# Nanobody variants against a mycobacterial hemerythrin-like protein

An arginine stood out at the site where the starting nanobody was modelled, offering a salt bridge amid largely nonpolar contacts. It belonged to the target, a hemerythrin-like domain-containing protein from Mycobacteriaceae. All structures and binding changes described here were predicted by computation, and none was measured.

Target sequence: MTPTSTTATDDVIDYVKARHLTTRELFSKTLRAADVTTRRRCFAALRAALTAQEVSEELLVHPRVRRGRVVESLRGETDDTKELLDHMARLDPASAEFETALTDLQQATEDHTQRVEAEEFPLLPRR

Starting nanobody (VHH, 125 residues): DVQLVESGGGLVQAGGSLRLSCAASGFTESTLVMYWGRQAPGKGREWVSGINWSDGYTAYASSVKGRFTISRDNAKNTLYLQMNNLKPEDTALYYCAKIDLVDDDSGNPVIVDYWGQGTQVTVSS

The predicted pose of the binder on its target:
């Protein structure tokens, strides 16, 4: 079996979309957590999922998109997200400040993933 | 089935070098990405360097670019991280990770993540 660039591109798109869905689910689980111990555990899983999402975008998507301004903007959003995550790690997970930050992070991540899917996926090479 | 075992960590003085290895067992041709991440005490996980398994493209986090080099040996199913000019802020548990695209029972593609337990790197001033 010989992979083609069209097949490889479709597999990458499917994978990154699935990564985005996993992150979305983990936001929901973290927001719904009934106690601090569960919330802390869900938040740790969410951080790991966001790291995997960043890796996937950096290794599978960004290098194949020839729109440097779009890529730079999306990298900036990821940097902002990482700063917010570091801040949240110092907050009490039961606090109102944590819940507000988590909701802000959720919205920023949703906007980011919609941009990746709408603005980068159509530009991936089909070979 | 897939196991990732890191080695090569240790205590090293600032400016020193270490070479980490990640041995992968149960390796399949469905691997999309392998990467190194790290977790410092009291901090979240961050990625360090990764490689696209299909075309060999490598990428690095800005904090390590120019100092760390990722490489692989496909015959040995092993991922390496050469770490030069180490700094105290590089102190962390370093783990390798593998992202596979595999078919489920119905033949639909699903993503599977694998993580090693990690190897500790401690850089003293």
């Amino acid at each position: 079996m010989t992979p083609t660039s069209t097949t490889a591109t479709d597999d990458v798109i499917d994978y990154v979309k699935a990564r985005h869905l996993t992150t979305r689910e983990l936001f929901s689980k973290t927001l719904r957590a009934a106690d601090v111990t569960t919330r802390r555990r869900c938040f740790a899983a969410l951080r790991a999922a966001l790291t995997a999402q960043e890796v996937s975008e950096e290794l599978l998507v960004h290098p194949r998109v020839r729109r440097g301004r779009v890529v730079e903007s999306l990298r900036g959003e990821t940097d902002d997200t990482k700063e917010l995550l570091d801040h949240m790690a110092r907050l009490d997970p039961a606090s109102a400040e944590f819940e507000t930050a988590l909701t802000d992070l959720q919205q920023a991540t949703e906007d980011h993933t919609q941009r990746v899917e709408a603005e980068e996926f159509p530009l991936l090479p089909r070979r | 089935d897939v196991q990732l075992v890191e080695s090569g960590g240790g205590l090293v003085q600032a400016g020193g070098s270490l070479r980490l290895s990640c041995a992968a067992s149960g390796f399949t041709e469905s691997t999309l990405v392998m990467y190194w991440g790290r977790q410092a005490p009291g901090k979240g996980r961050e990625w360090v360097s990764g490689i696209n398994w299909s075309d060999g493209y490598t990428a690095y986090a800005s904090s390590v670019k120019g100092r760390f080099t990722i490489s692989r040996d496909n015959a040995k199913n092993t991922l390496y991280l050469q770490m030069n000019n180490l700094k105290p802020e590089d102190t962390a548990l370093y783990y390798c990770a593998k992202i596979d695209l595999v078919d489920d029972d119905s033949g639909n593609p699903v993503i599977v993540d694998y993580w090693g337990q990690g190897t500790q790197v401690t850089v003293s001033s």

Numbering runs sequentially along each chain and follows no antibody scheme.

At the start, binder D113 in CDR3 paired with that arginine, target R19. Binder L32, I99 and I111 gathered around target Y15, while binder V33, Y57 and A59 rested against target L59. Each variant was made from the best design up to that point, called the working design, and compared with it.

## D113E

What the D113E variant did to predicted binding, relative to the starting design, was reduce it. The CDR3 aspartate had formed a salt bridge with target R19, whereas glutamate only grazed R19 and the nearby target Y15. Since the charge was unchanged, the extra methylene probably put the carboxylate out of position. D113 was kept.

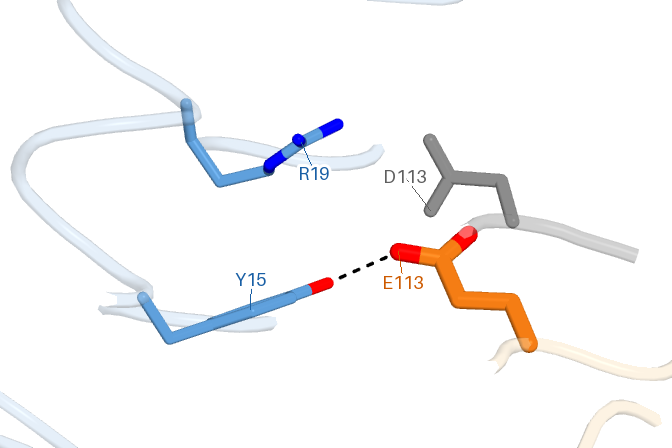
D113E beside target Y15 and R19, with the old side chain in gray, the new one in orange and the target's residues in blue. In every panel, a dashed line is a polar contact in that particular model; the discussion ignores those that don't recur across predictions.

## N52H

The N52H variant was predicted to lose much of its affinity for the target. In CDR2, N52 had made a hydrogen bond to the backbone of target L59. With histidine there, the nanobody could not be placed reliably. A rigid ring may have fitted poorly where a small amide had approached the main chain, and the mutation was dropped.

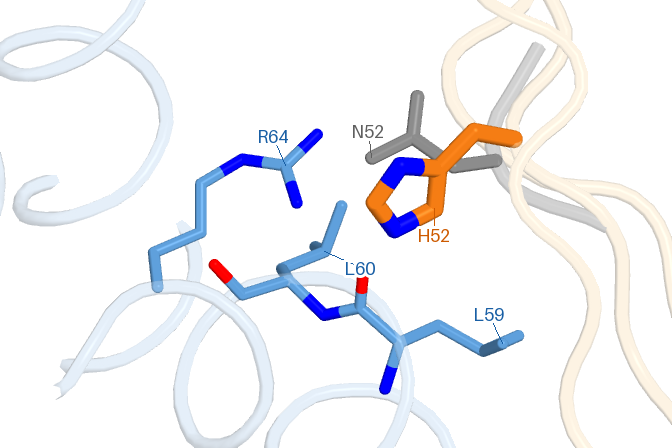
N52H laid onto the earlier design's pose, with target L59, L60 and R64.

## V33L

With V33L, computed binding improved over the working design. This CDR1 valine had lain against target L59 and L60, but the pose shifted and the leucine settled on target L21 and T22. Leucine reaches one carbon farther than valine, which may have suited the nonpolar surface of that helix.

The gain came despite the loss of a backbone hydrogen bond between binder R45 and target T51. Binder A59 also left target L59, and binder L101 left target D11. V33L was carried forward.

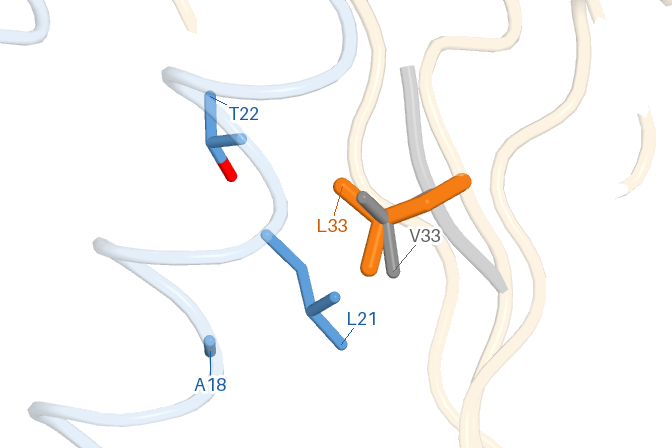
V33L with target A18, L21 and T22, the old binder laid onto the new pose.

## N52L and W53K

Together, N52L and W53K in CDR2 left predicted binding about as it was. In the working design, N52 made hydrogen bonds to target R24 and the backbone of target L21, and leaned on target E25. Leucine lay against the same residues in a shifted pose, so nonpolar contact may have made up for the lost hydrogen bonds. At binder position 53, lysine only brushed target E25, as tryptophan had. Neither mutation was retained.

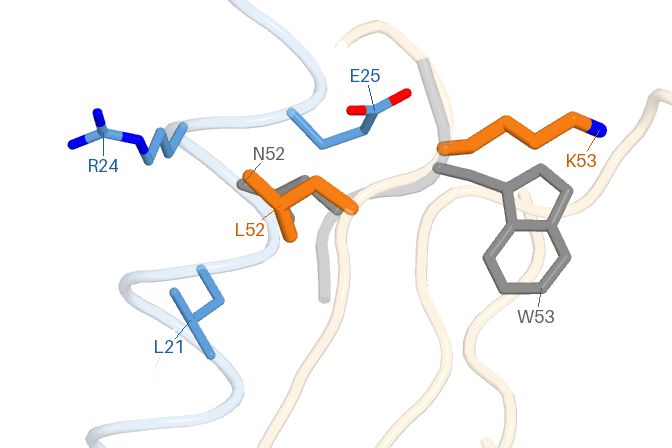
N52L and W53K beside target L21, R24 and E25.

## N52Y

Modelled with the target, the N52Y variant appeared to be a far weaker binder. No dependable pose emerged to show what replaced the asparagine's hydrogen bonds to target L21 and R24. Histidine and tyrosine had both fared badly at this CDR2 position, while leucine had been tolerated alongside W53K. That pattern suggested limited room for a ring more than a strict need for an amide. N52 stayed.

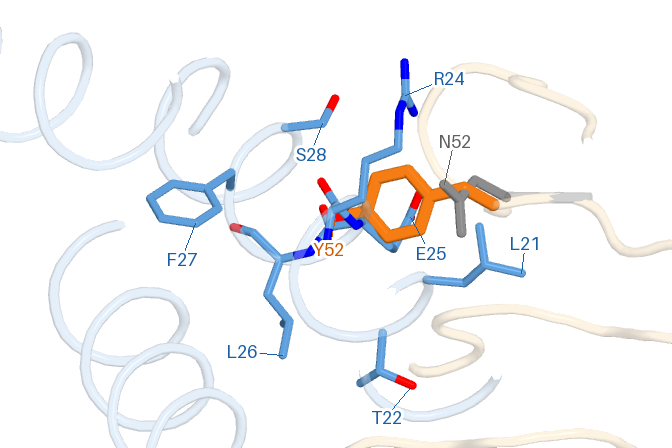
N52Y laid onto the earlier design's pose, with target residues including L21, R24, E25 and S28.

## D113Q

The effect of D113Q on predicted binding was to reduce it sharply. Binder D113 still paired with target R19 in the working design, and the glutamine variant had no trustworthy placement. Glutamine can form hydrogen bonds but carries no charge, so the lost attraction to the arginine was a plausible cause. The working design was unchanged.

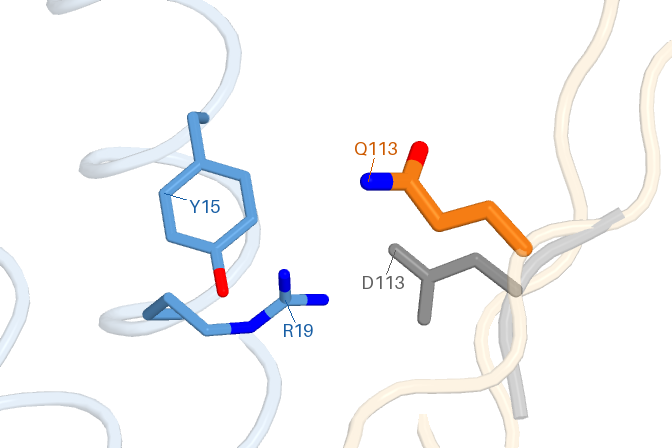
D113Q laid onto the earlier design's pose, with target Y15 and R19.

## D113Y

The D113Y variant was computed to lose a great deal of affinity. It replaced the CDR3 partner of target R19 with a large, neutral ring, and the complex was too uncertain for new contacts to be read. Tyrosine can stack against arginine, but that possibility evidently did not compensate for the salt bridge. The aspartate remained.

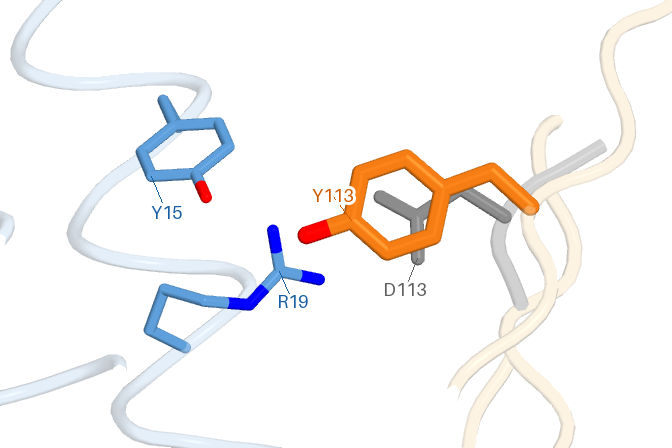
D113Y superimposed on the earlier design's pose, near target Y15 and R19.

## L101I and D113W

With L101I and D113W, both in CDR3, modelled binding deteriorated severely against the working design. L101 had rested on target R41 and A45, and D113 had paired with target R19. The double variant found no convincing pose. Removing the charge fitted the earlier losses at position 113, although isoleucine's branching near the backbone might also have disturbed the loop. The two effects could not be separated, and both mutations were discarded.

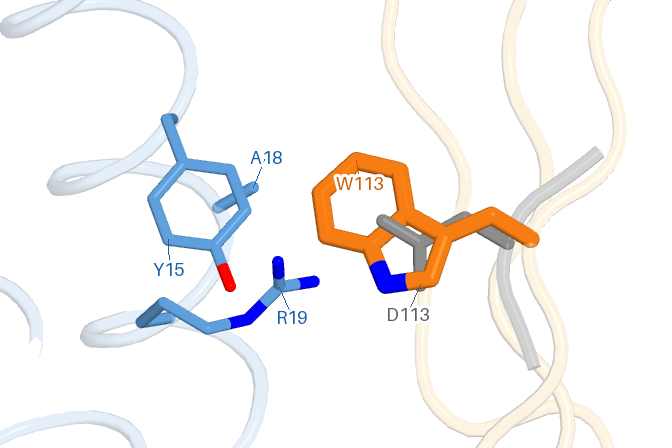
D113W laid onto the earlier design's pose, with target Y15, A18 and R19.

## Y35N and W53M

What Y35N and W53M did to predicted binding was strengthen it. In CDR1, Y35 had lain on target A18, whereas asparagine made no lasting contact. In CDR2, W53 had only skimmed target E25, whereas M53 made a backbone hydrogen bond with it. The slimmer, more flexible methionine may have let the loop settle against the helix.

The pose shifted as well. Binder W47 took over the contact with target A18, and binder E29 gained a backbone hydrogen bond with target K29. Less favorably, binder E46 approached the like charge of target D14, and binder D113 lost its salt bridge to target R19, which was thus apparently dispensable in this arrangement. This variant alone could not assign the gain to either mutation. Both joined V33L in the working design.

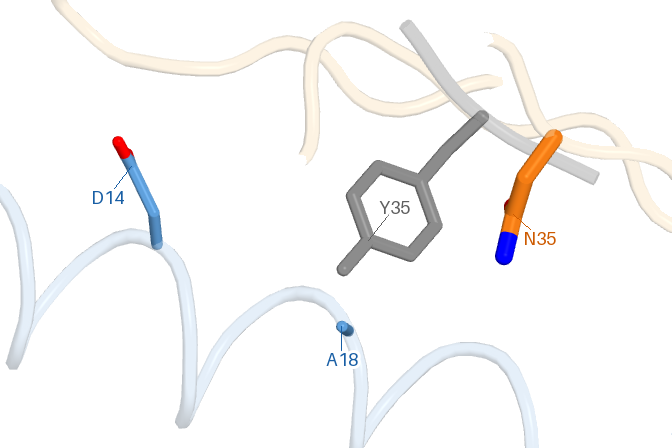
Y35N beside target D14 and A18.

## L33V and D103Y

In the modelled complex, the variant carrying L33V and D103Y seemed a much weaker binder. The CDR1 valine still touched target L21, as leucine had. In CDR3, tyrosine stayed against target R41 but exchanged the aspartate's salt bridge for a hydrogen bond to the arginine's backbone.

As the pose moved, binder S54 gained a backbone hydrogen bond with target R32, and binder P109 met target A45. In the binder's framework, W47 left target A18, while Y60 and S62 lost backbone hydrogen bonds with target K17 and D14, respectively. Either mutation could have caused these changes, and neither was kept.

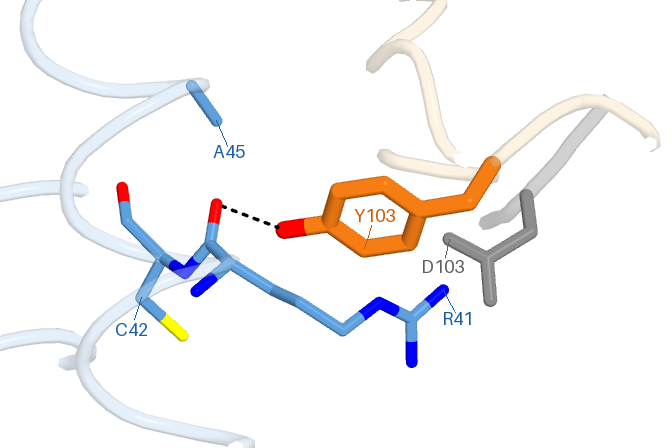
D103Y beside target R41, C42 and A45.

## D103Y

On its own, D103Y greatly reduced predicted binding relative to the working design. The salt bridge to target R41 disappeared, and in a shifted pose the tyrosine made hydrogen bonds to target D11 and D14 while lying against the latter. Binder L101 lost its packing and backbone hydrogen bond with target R41, and binder W47 again left target A18. The aspartate therefore seemed to hold CDR3 at the arginine, supporting contacts beyond its own. D103 was retained.

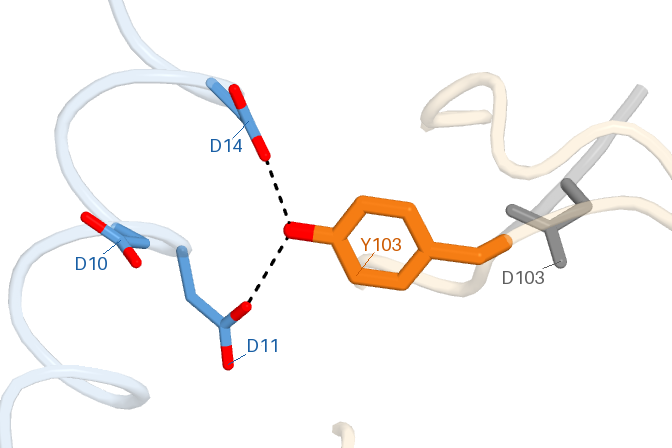
D103Y with target D10, D11 and D14, the old binder laid onto the new pose.

## N35Y

The N35Y variant was expected to keep roughly the affinity of the working design. N35 had no stable partner, while the restored CDR1 tyrosine sat on target V55 in a different pose. Because undoing Y35N made little difference, W53M became the likelier source of their joint gain. The similar outcomes for different poses also left some doubt about where the nanobody would sit. The working design kept N35.

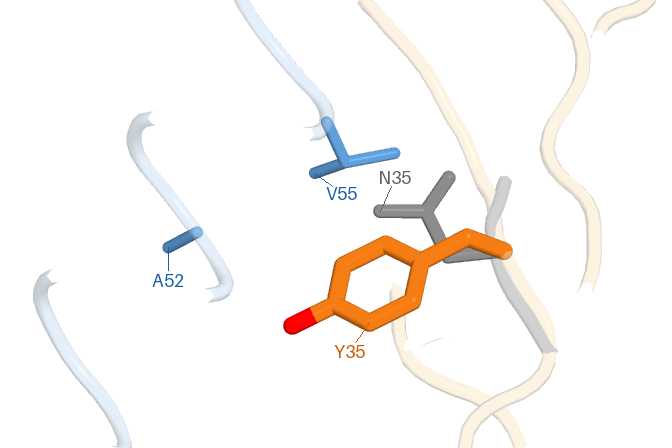
N35Y with target A52 and V55, the old binder laid onto the new pose.

## L33V and N35Y

With L33V and N35Y together in CDR1, computed binding fell far below that of the working design. In a different pose, binder residue 33 left target L21 for L59 and L60, and the previously unengaged residue 35 met target V55. Both had returned to their starting partners. This variant differed from N35Y alone only at position 33, which pointed to the shorter valine as the cause of the loss. Neither reversion was adopted.

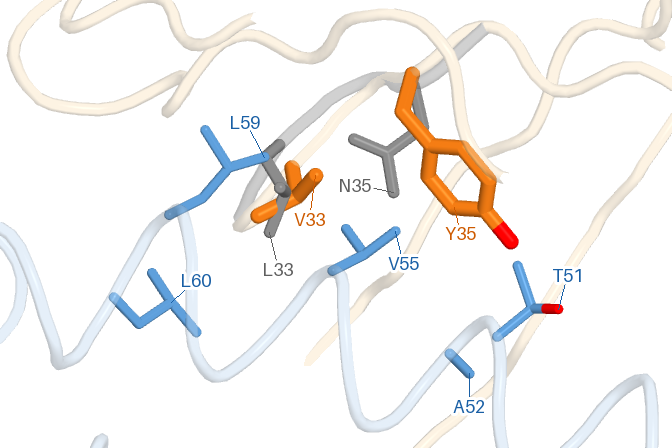
L33V and N35Y with target T51, A52, V55, L59 and L60, the old binder laid onto the new pose.

## Y57R

What Y57R did to predicted binding was weaken it drastically. The CDR2 tyrosine had covered target L21 and R24, and the arginine variant could not be positioned with any certainty. An aromatic ring suits both a leucine and the long stem of an arginine. The mutation probably gave up that fit while bringing a positive charge near target R24. Y57 stayed.

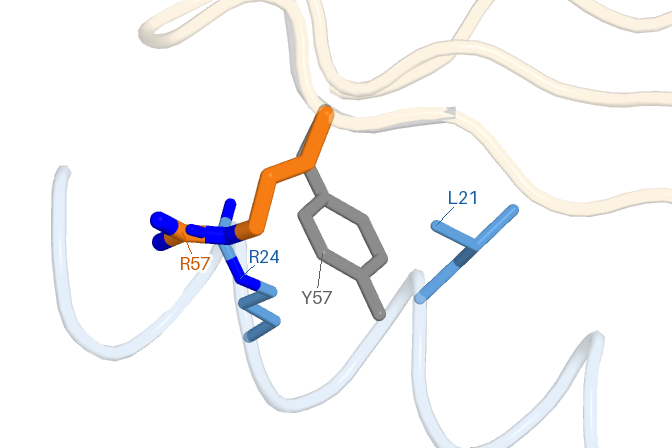
Y57R laid onto the earlier design's pose, with target L21 and R24.

## D55W and L101W

Modelled against the target, the variant with D55W and L101W looked a far poorer binder. In CDR2, D55 had formed a salt bridge with target R24, despite lying near the like charge of target E25. In CDR3, L101 had nestled among target R41, C42 and A45, with a backbone hydrogen bond to that arginine. With both tryptophans, no reliable pose remained. Lost charge pairing, crowding or both could have been responsible, and the pair was dropped.

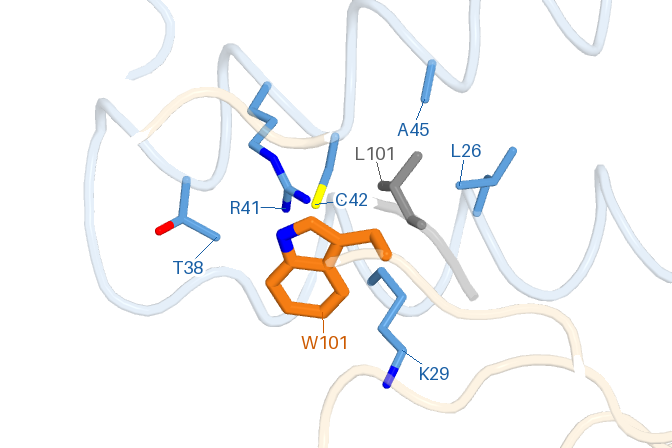
L101W laid onto the earlier design's pose, with target residues including L26, R41, C42 and A45.

## The resulting design: V33L, Y35N and W53M

The best design overall carried V33L, Y35N and W53M. It was predicted to bind far better than the start, and its interface was modelled with confidence.

Final sequence: DVQLVESGGGLVQAGGSLRLSCAASGFTESTLLMNWGRQAPGKGREWVSGINMSDGYTAYASSVKGRFTISRDNAKNTLYLQMNNLKPEDTALYYCAKIDLVDDDSGNPVIVDYWGQGTQVTVSS

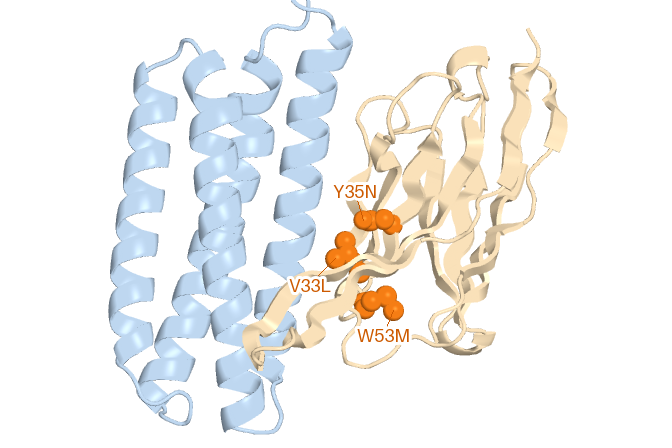
The whole final complex, with the target in pale blue, the binder in pale orange and the side chains changed by V33L, Y35N and W53M as orange spheres.

## What the target wanted from a binder

The predictions favored a binder that covered target L21 with nonpolar side chains and met target R24 and R41 with acidic ones. Binder L33, Y57 and A59 supplied the cover, with leucine preferred to valine at 33 and tyrosine to arginine at 57. Binder D103 paired with target R41, supported by L101, and binder D55 paired with target R24. The evidence was firmer for D103, since D55 and L101 were changed only in double variants.

Around this core, binder residues 52 to 54 engaged target E25, and framework residues including W47 lay along target D14, K17 and A18. Binder position 52 accepted asparagine or, in a double variant, leucine. Methionine was the likely preference at 53, while 35 accepted either asparagine or tyrosine.

The predictions argued against rings at binder position 52, valine at 33, arginine at 57, tyrosine at 103 and paired tryptophans at 55 and 101. They also favored leaving aspartate at 113, although every replacement there was tried while it still paired with target R19, a contact absent from the final design.